A nanobody against a GntR-family transcriptional regulator

The target is a GntR-family transcriptional regulator from Alphaproteobacteria, possibly one domain of it. The site is a helical surface where aliphatic side chains lie among polar, largely acidic ones.

Target sequence: MADEIEGPQGQGAYRRLLEDIRSGALAPGARLRETDLAERLGISRTPVREAIRQLEADGLVVHLPRQGATIRSLDHAEVVELYEMRIVLEGTAARLAARAASDIELAELAALNTELGQAPAGPQARELNRVFHRTLIEAARNRFLIKAMSALQKTLLILGPTTLSDPGRAQTAVGEHAAVLAALQARDGLAAEIAMRAHVEAALSARIRGMRGRELPMEDGV

Starting nanobody: QVQLQESGGGLVQAGGSLRLSCAASGNTRNILAMGWYRQAPGKEREFVASILLSRYAKYADSVKGRFTISRDNAKNTVYLQMNSLKPEDTAVYYCAVIVVKGLVVRPTPDYWGQGTQVTVSS

In silico complex, binder last:
């Protein structure tokens, strides 16, 4: 089997649909039509239906009356609330990682940040950023923190276009990651927490500015 | 101090597939990155693909979409799945690793395998 689409076939379809959400091919608010997705993915409708149910269970899809399954869309307040929790959890993760991360995990974070600084803005920068945060969170060595973050990380996929499509923001994020990494390398938990909270606050600010930049003129009418 | 053993090379027709493997032994605890380079006759060795412990993978433009790198961290083994092979993919393929020494990581490989020949006939 070319991919790991092991039983049920819905796992392979789930990964493909999740990647569509991550890439923006399935945008927030988009309707999920089983027949169109099955045709595009080259599979039957049954595994597509199963994948949609799994996306629903993850909170990425909602069923709307008369529209059916659609990609969940967060409003402005929900985005702010999501980032408030990110600030607390990721700041704590950085504090814990300062003592718990192995030297090779710190080297990995450094390598990821170097790659981020060299990557073109957009999807590649988003993926490197995601792996950087995931690696840091795992290095905190707190299974309950990791579980809590997993739920939030999935929700981050449906925020719309990545703020790292802006080259200026992508370069600033590299510097913010470097500050976190320096604190981790110094094994200074408080400094790591402060640096990570500042980074997530800057990410929220960039998210909010990006949302404003996409708003149409007030008298668009449509 | 790290030994690398490649396998899986050979002769294949254009459009075909091969899977290379490279097992690392010795002092493997500090391996950060594993990857593949290749050298065609009369050309310089060039980067093909690399993969970090996190499984973040990077590819040369010439192989993107056709080659897939993966690693098994428990076995300290890296794989290169090569699909849709072209005659220009003909080369000796070298396994390479980057190890961590202290807190500074250099971007060049520290250890190399002996190479395995891949020949793609038209």
């Amino acid at each position: 089997m070319a991919d790991e689409i092991e039983g049920p076939q819905g796992q392979g379809a789930y990964r493909r649909l999740l990647e569509d959400i991550r890439s923006g091919a399935l945008a927030p608010g988009a309707r999920l039509r089983e027949t169109d997705l099955a045709e595009r993915l080259g599979i039957s409708r049954t595994p597509v239906r199963e994948a949609i149910r799994q996306l629903e269970a993850d909170g990425l899809v909602v069923h709307l009356p008369r529209q059916g399954a659609t990609i969940r869309s967060l409003d402005h307040a929900e985005v702010v609330e999501l980032y408030e929790m990110r600030i607390v959890l990721e700041g704590t993760a950085a504090r814990l990682a300062a003592r718990a991360a192995s030297d090779i995990e710190l080297a990995e974070l450094a390598a990821l940040n170097t790659e981020l600084g060299q990557a073109p803005a957009g999807p590649q920068a988003r993926e490197l950023n995601r792996v950087f945060h995931r690696t840091l969170i795992e290095a905190a060595r707190n299974r309950f923190l990791i579980k809590a973050m997993s739920a939030l990380q999935k929700t981050l996929l449906i925020l719309g276009p990545t703020t790292l499509s802006d080259p200026g923001r992508a370069q600033t994020a590299v510097g913010e990651h470097a500050a976190v990494l320096a604190a981790l390398q110094a094994r200074d938990g408080l400094a790591a927490e402060i640096a990570m909270r500042a980074h997530v606050e800057a990410a929220l600010s960039a998210r909010i500015r990006g949302m404003r930049g996409r708003e149409l003129p007030m008298e668009d009418g449509v | 101090q790290v030994q690398l053993q490649e396998s899986g090379g050979g002769l294949v027709q254009a459009g075909g597939s091969l899977r290379l493997s490279c097992a690392a032994s010795g002092n493997t605890r500090n391996i950060l990155a594993m990857g593949w380079y290749r050298q065609a006759p009369g050309k310089e060795r060039e980067f093909v693909a690399s993969i970090l412990l996190s499984r973040y993978a990077k590819y040369a433009d010439s192989v993107k979409g056709r080659f897939t790198i993966s690693r098994d961290n428990a076995k300290n083994t890296v794989y290169l799945q090569m699909n849709s092979l072209k005659p220009e993919d003909t080369a000796v393929y070298y396994c390479a690793v980057i190890v961590v020494k202290g807190l500074v990581v250099r971007p060049t490989p520290d250890y190399w395998g002996q190479g395995t020949q891949v020949t793609v006939s038209s």

Numbering is sequential along each chain and follows no antibody scheme. However plausible they look, all structures and binding effects here are computed, not measured.

Initially, the nanobody's CDR2 spans the site from target I104 to L128, CDR1 meets target E108, and CDR3 covers target D103, I104 and A107. Each round modifies the parent sequence, the best design so far.

Round 1 combines Y56->Q in CDR2 with L103->M in CDR3. The tyrosine lies against target L112 and L128 and hydrogen-bonds to Q124, while the leucine touches target D103. The variant ranks lower and cannot be placed reliably. Losing an aromatic ring over two leucines is a plausible cause, though the methionine may contribute.

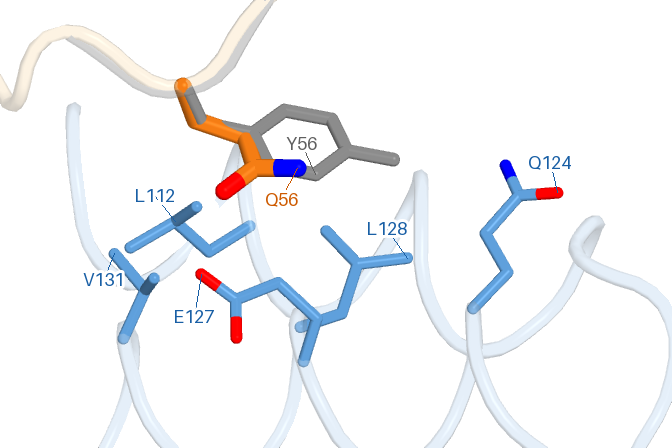
Y56->Q laid onto the parent's pose, with the old side chain gray, the new one orange, and target residues including L112, Q124 and L128 blue. Each close-up shows one of several predicted models, with close polar atoms joined by dashes; some don't hold up in repeat predictions, and the text doesn't count them.

Round 2 makes R29->Y, S54->R and L103->F. In CDR1, R29 grazes target I104. In CDR2, S54 hydrogen-bonds to target E108 and has backbone hydrogen bonds with E108 and R134. Binder L103 rests on target D103. The ranking is essentially unchanged, and the parent sequence stays. R54 keeps the backbone bond to target E108, contacts T135 and forms salt bridges with E105 and E138, while F103 meets target L106 and Q185. These gains may merely offset the serine's lost bonds.

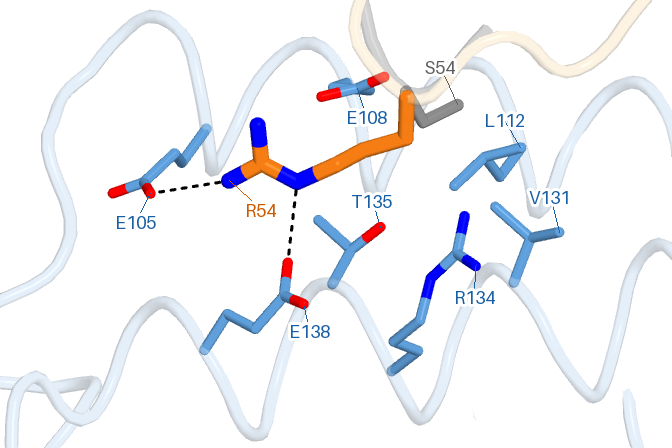
S54->R among target E105, E108, R134, T135 and E138.

Round 3 tries L32->A alone, shortening a CDR1 side chain that leans on target E108. Predicted affinity decreases, and no dependable pose emerges. Glutamate has a nonpolar stem beneath its charge, and alanine is probably too short to cover it.

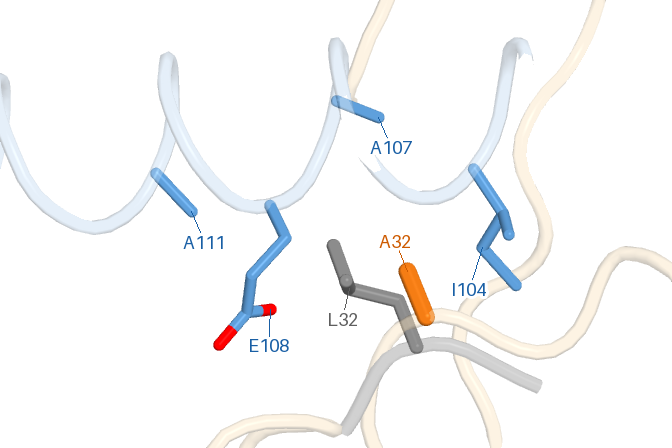
L32->A beside target I104, A107, E108 and A111.

In round 4 the replacement is L53->R, at a CDR2 position in contact with target I104. This design is predicted to bind better and becomes the parent sequence. The arginine retains that contact and adds a salt bridge to target E108. Its long aliphatic segment apparently does the leucine's job while its positive tip reaches the nearby acid.

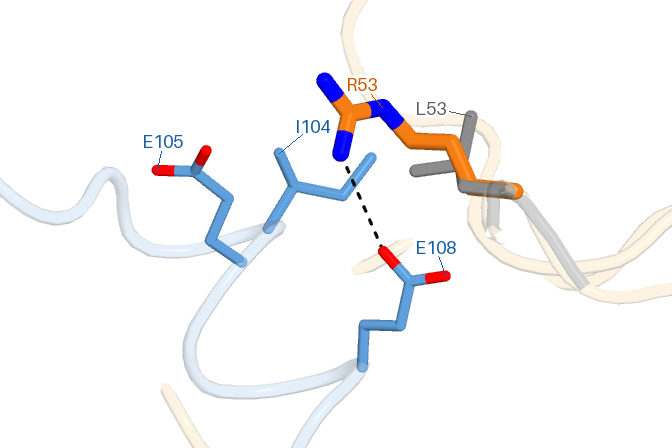
L53->R with target I104, E105 and E108.

Round 5 brings together N30->S, K58->H and L103->N. Binder N30 brushes target I104, K58 in CDR2 lies along target E115 in a salt bridge, and L103 now sits against target Q185. The design ranks far lower, with no trustworthy placement. Histidine is shorter than lysine and mostly neutral, so a lost salt bridge is my first suspect, although the three effects cannot be separated.

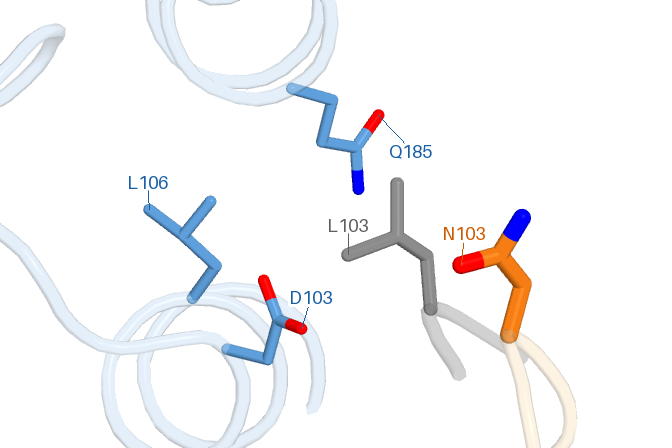
L103->N near target D103, L106 and Q185.

Round 6 introduces R29->S, K101->V and V104->K. The arginine only skims target I104, and neither CDR3 residue has a persistent target contact. Predicted affinity increases, and all three replacements enter the parent sequence. The new residues are just as peripheral as the old. Elsewhere, binder L103 regains contact with target D103, and V105 loosens from target A107. These contacts do not explain the gain.

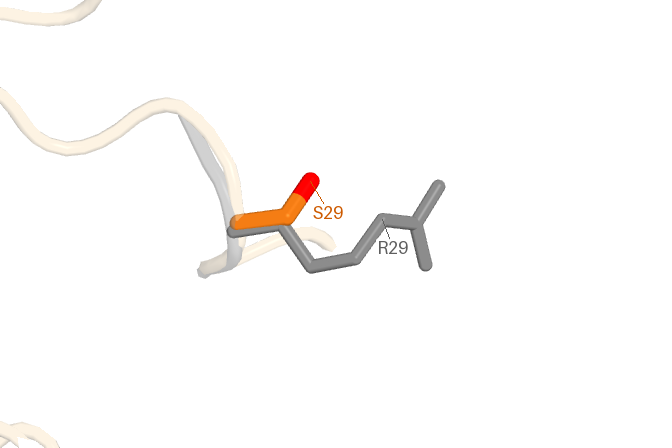
R29->S, with no target residue near enough to draw.

Round 7 tests S54->Y, where the serine nestles against target E108 with both side-chain and backbone hydrogen bonds. The replacement is predicted to impair binding severely. The tyrosine finds no lasting contact, and the nanobody shifts, bringing its L52 against target E108. A rigid ring probably cannot fit where serine does, whereas the flexible arginine of round 2 could preserve the backbone bond.

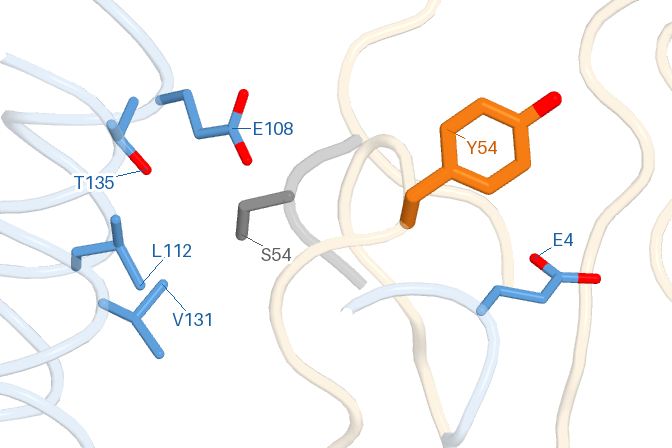
S54->Y with target E108, L112, V131 and T135.

Round 8 pairs S29->Y with L32->R in CDR1. The serine is at the fringe of target I104, and the leucine covers target E108. Predicted affinity decreases sharply, and the pose is uncertain. Since Y29 appeared in round 2 without a net penalty, suspicion falls on R32. A neighbouring acid does not guarantee a salt bridge, and this position may need nonpolar packing instead.

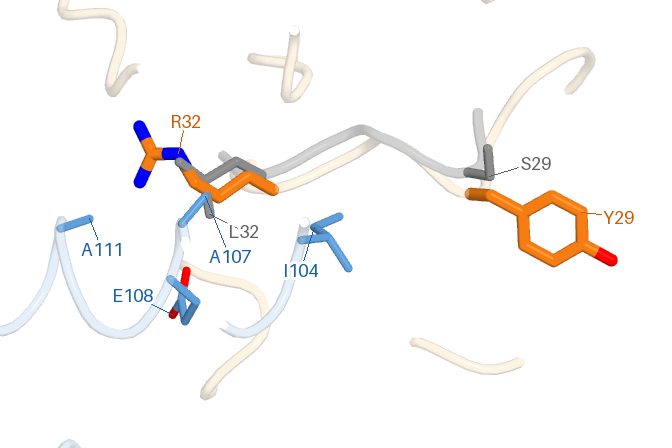
L32->R and S29->Y with target I104, A107, E108 and A111.

Round 9 makes I31->S, L32->P and V105->W. Binder I31 and V105 lightly touch target I104 and A107, respectively, and L32 rests on target E108. The variant ranks lower. In a shifted pose, P32 contacts target I104, A107 and E108, and W105 reaches target A111, T114 and E115. Backbone hydrogen bonds also appear with target I104 and Q185. However, binder R53 loses its salt bridge, Y56 leaves target L112, and L103 leaves target D103. The new contacts seem worth less than those they displace.

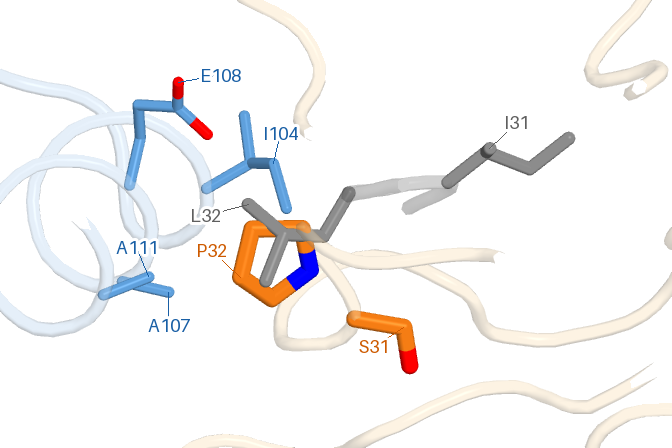
L32->P and I31->S near target I104, A107, E108 and A111.

Round 10 combines I31->L, Y56->M and G102->N. Binder I31 and G102 have marginal contacts with target I104 and D103, respectively, while Y56 engages target L112, L128 and Q124. This design is predicted to bind worse. Methionine touches target L112, E127, L128 and V131, but the hydrogen bond to Q124 is gone. Binder L31 stays marginal, N102 has no stable partner, and L103 loses target Q185. Together with round 1, this suggests that tyrosine's pairing of ring and hydroxyl matters, though neither round isolates it.

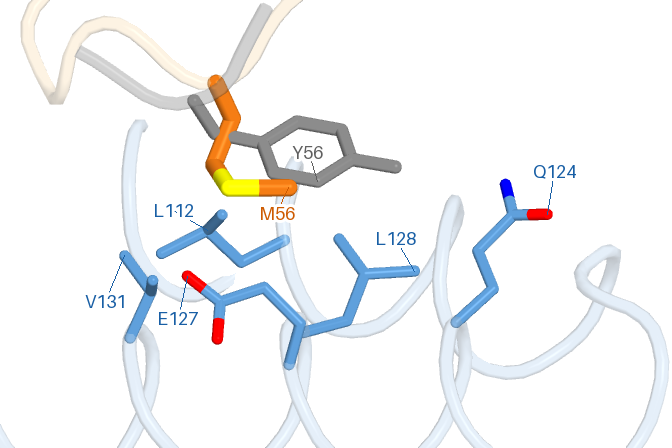
Y56->M among target L112, Q124, E127, L128 and V131.

The replacements in round 11 are N30->D and L52->V. The asparagine just reaches target I104, and the CDR2 leucine sits against target L112. The result ranks far lower and has no well-defined pose. Valine may be too short to reach its hydrophobic partner, and aspartate brings negative charge toward an acidic surface. Either could be responsible.

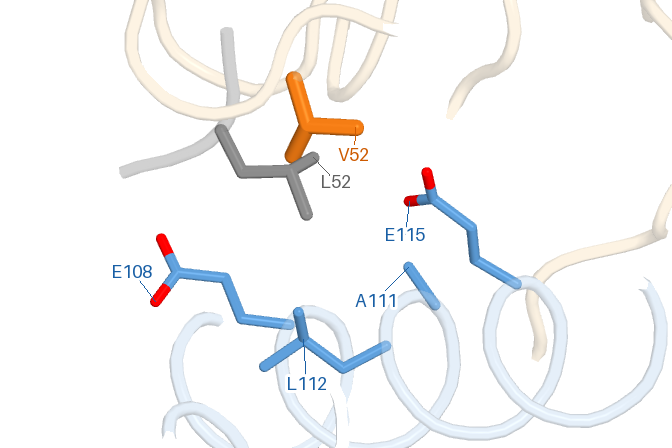
L52->V beside target E108, A111, L112 and E115.

Round 12 tries S29->D, where serine makes only glancing contact with target I104. Predicted affinity is about level, so the parent sequence keeps serine. The aspartate is equally detached, which probably explains why its charge matters so little.

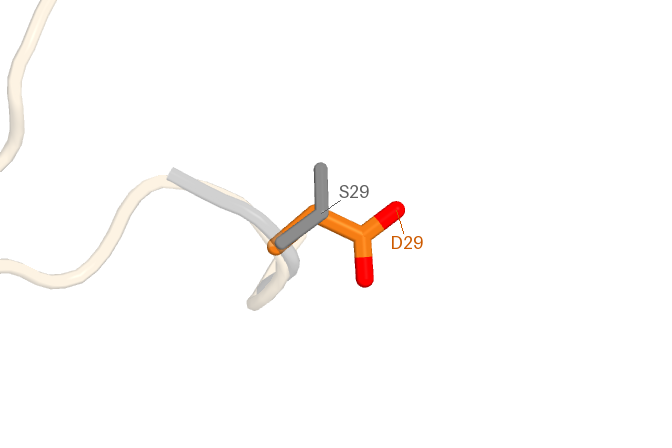
S29->D, with no target residue within drawing distance.

Round 13 makes R53->L, restoring the starting residue. In the parent sequence, arginine touches target I104 and holds E108 through a salt bridge and a backbone hydrogen bond. The reversion is predicted to impair binding. Leucine keeps only the contact with target I104, supporting the inference from round 4 that arginine's advantage comes from engaging the glutamate.

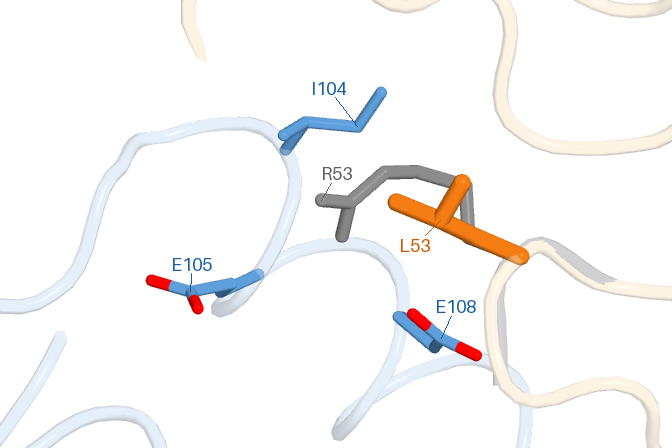
R53->L with target I104, E105 and E108.

Round 14 couples A33->I with L103->G. The CDR1 alanine has no regular target contact, whereas the leucine touches target D103, L106 and Q185. The pair is predicted to improve binding and is carried forward. I33 also stays clear of the target, and G103 only grazes target D103, but binder L32 now reaches target A107 as well. Isoleucine may reposition its neighbour, or glycine may relax CDR3; neither can take sole credit.

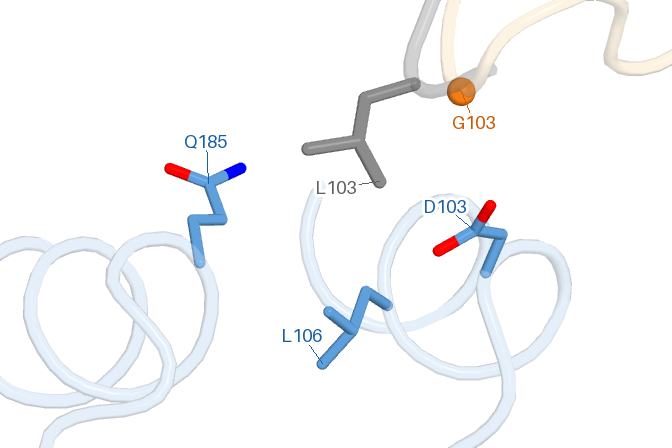
L103->G near target D103, L106 and Q185.

Round 15 makes R53->W and S54->R. The arginine contacts target I104 and pairs with E108, while the serine hydrogen-bonds with target E108 and R134. The variant is predicted to bind much worse. W53 lies against target I104 and E108 without a salt bridge. R54 forms salt bridges with target E105, E108 and E138, but lacks the bond to R134 and approaches the positive R141. Because R54 carried no net penalty in round 2, the likely trouble is the loss of R53 or the crowding of two large neighbours, perhaps with added charge repulsion.

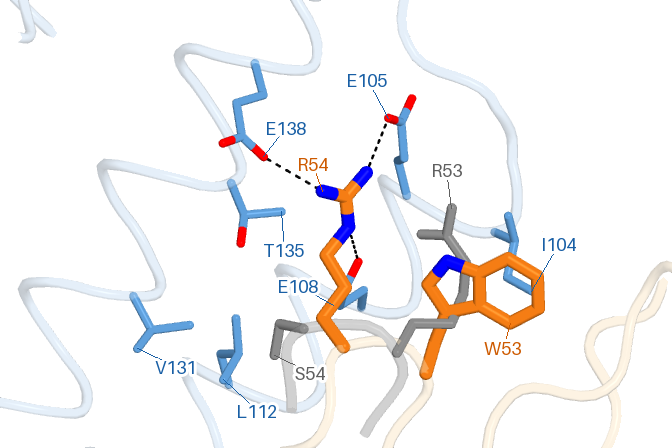
R53->W and S54->R among target I104, E105, E108, T135 and E138.

The best design is that of round 14, which ranks far higher than the start and has a moderately confident predicted interface. It carries R29->S, A33->I, L53->R, K101->V, L103->G and V104->K.

Final nanobody: QVQLQESGGGLVQAGGSLRLSCAASGNTSNILIMGWYRQAPGKEREFVASILRSRYAKYADSVKGRFTISRDNAKNTVYLQMNSLKPEDTAVYYCAVIVVVGGKVRPTPDYWGQGTQVTVSS

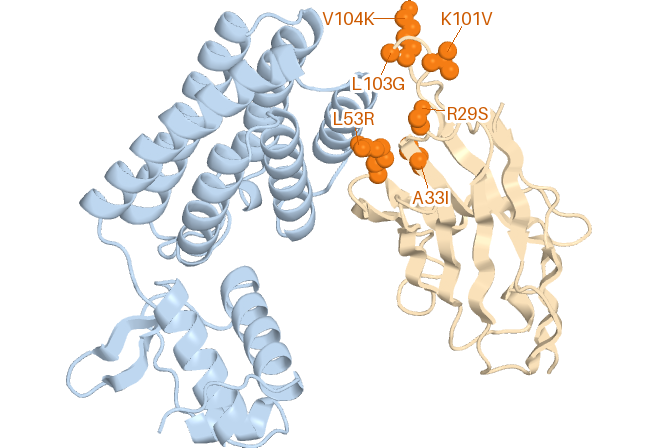
The final complex, with the target pale blue, the nanobody pale orange, and side chains that differ from the start as orange spheres.

For this target, the predictions favor a binder that surrounds target E108 with a leucine at position 32 for packing, an arginine at 53 for a salt bridge, and a small hydrogen-bonding serine at 54. On weaker evidence, from combined replacements, they favor keeping binder L52 against target L112, Y56 across target L112, L128 and Q124, and a positive K58 beside target E115. Binder V100 covers target I104 and A107 but is untested. Binder position 29 appears tolerant, and 103 needs no large side chain.

The predictions argue against shortening binder L32 or putting a ring at 54, and, less directly, against charge or proline at 32 and tryptophan at 53. Extra contacts are not expected to help when they disturb the existing hold on target E108 and L112.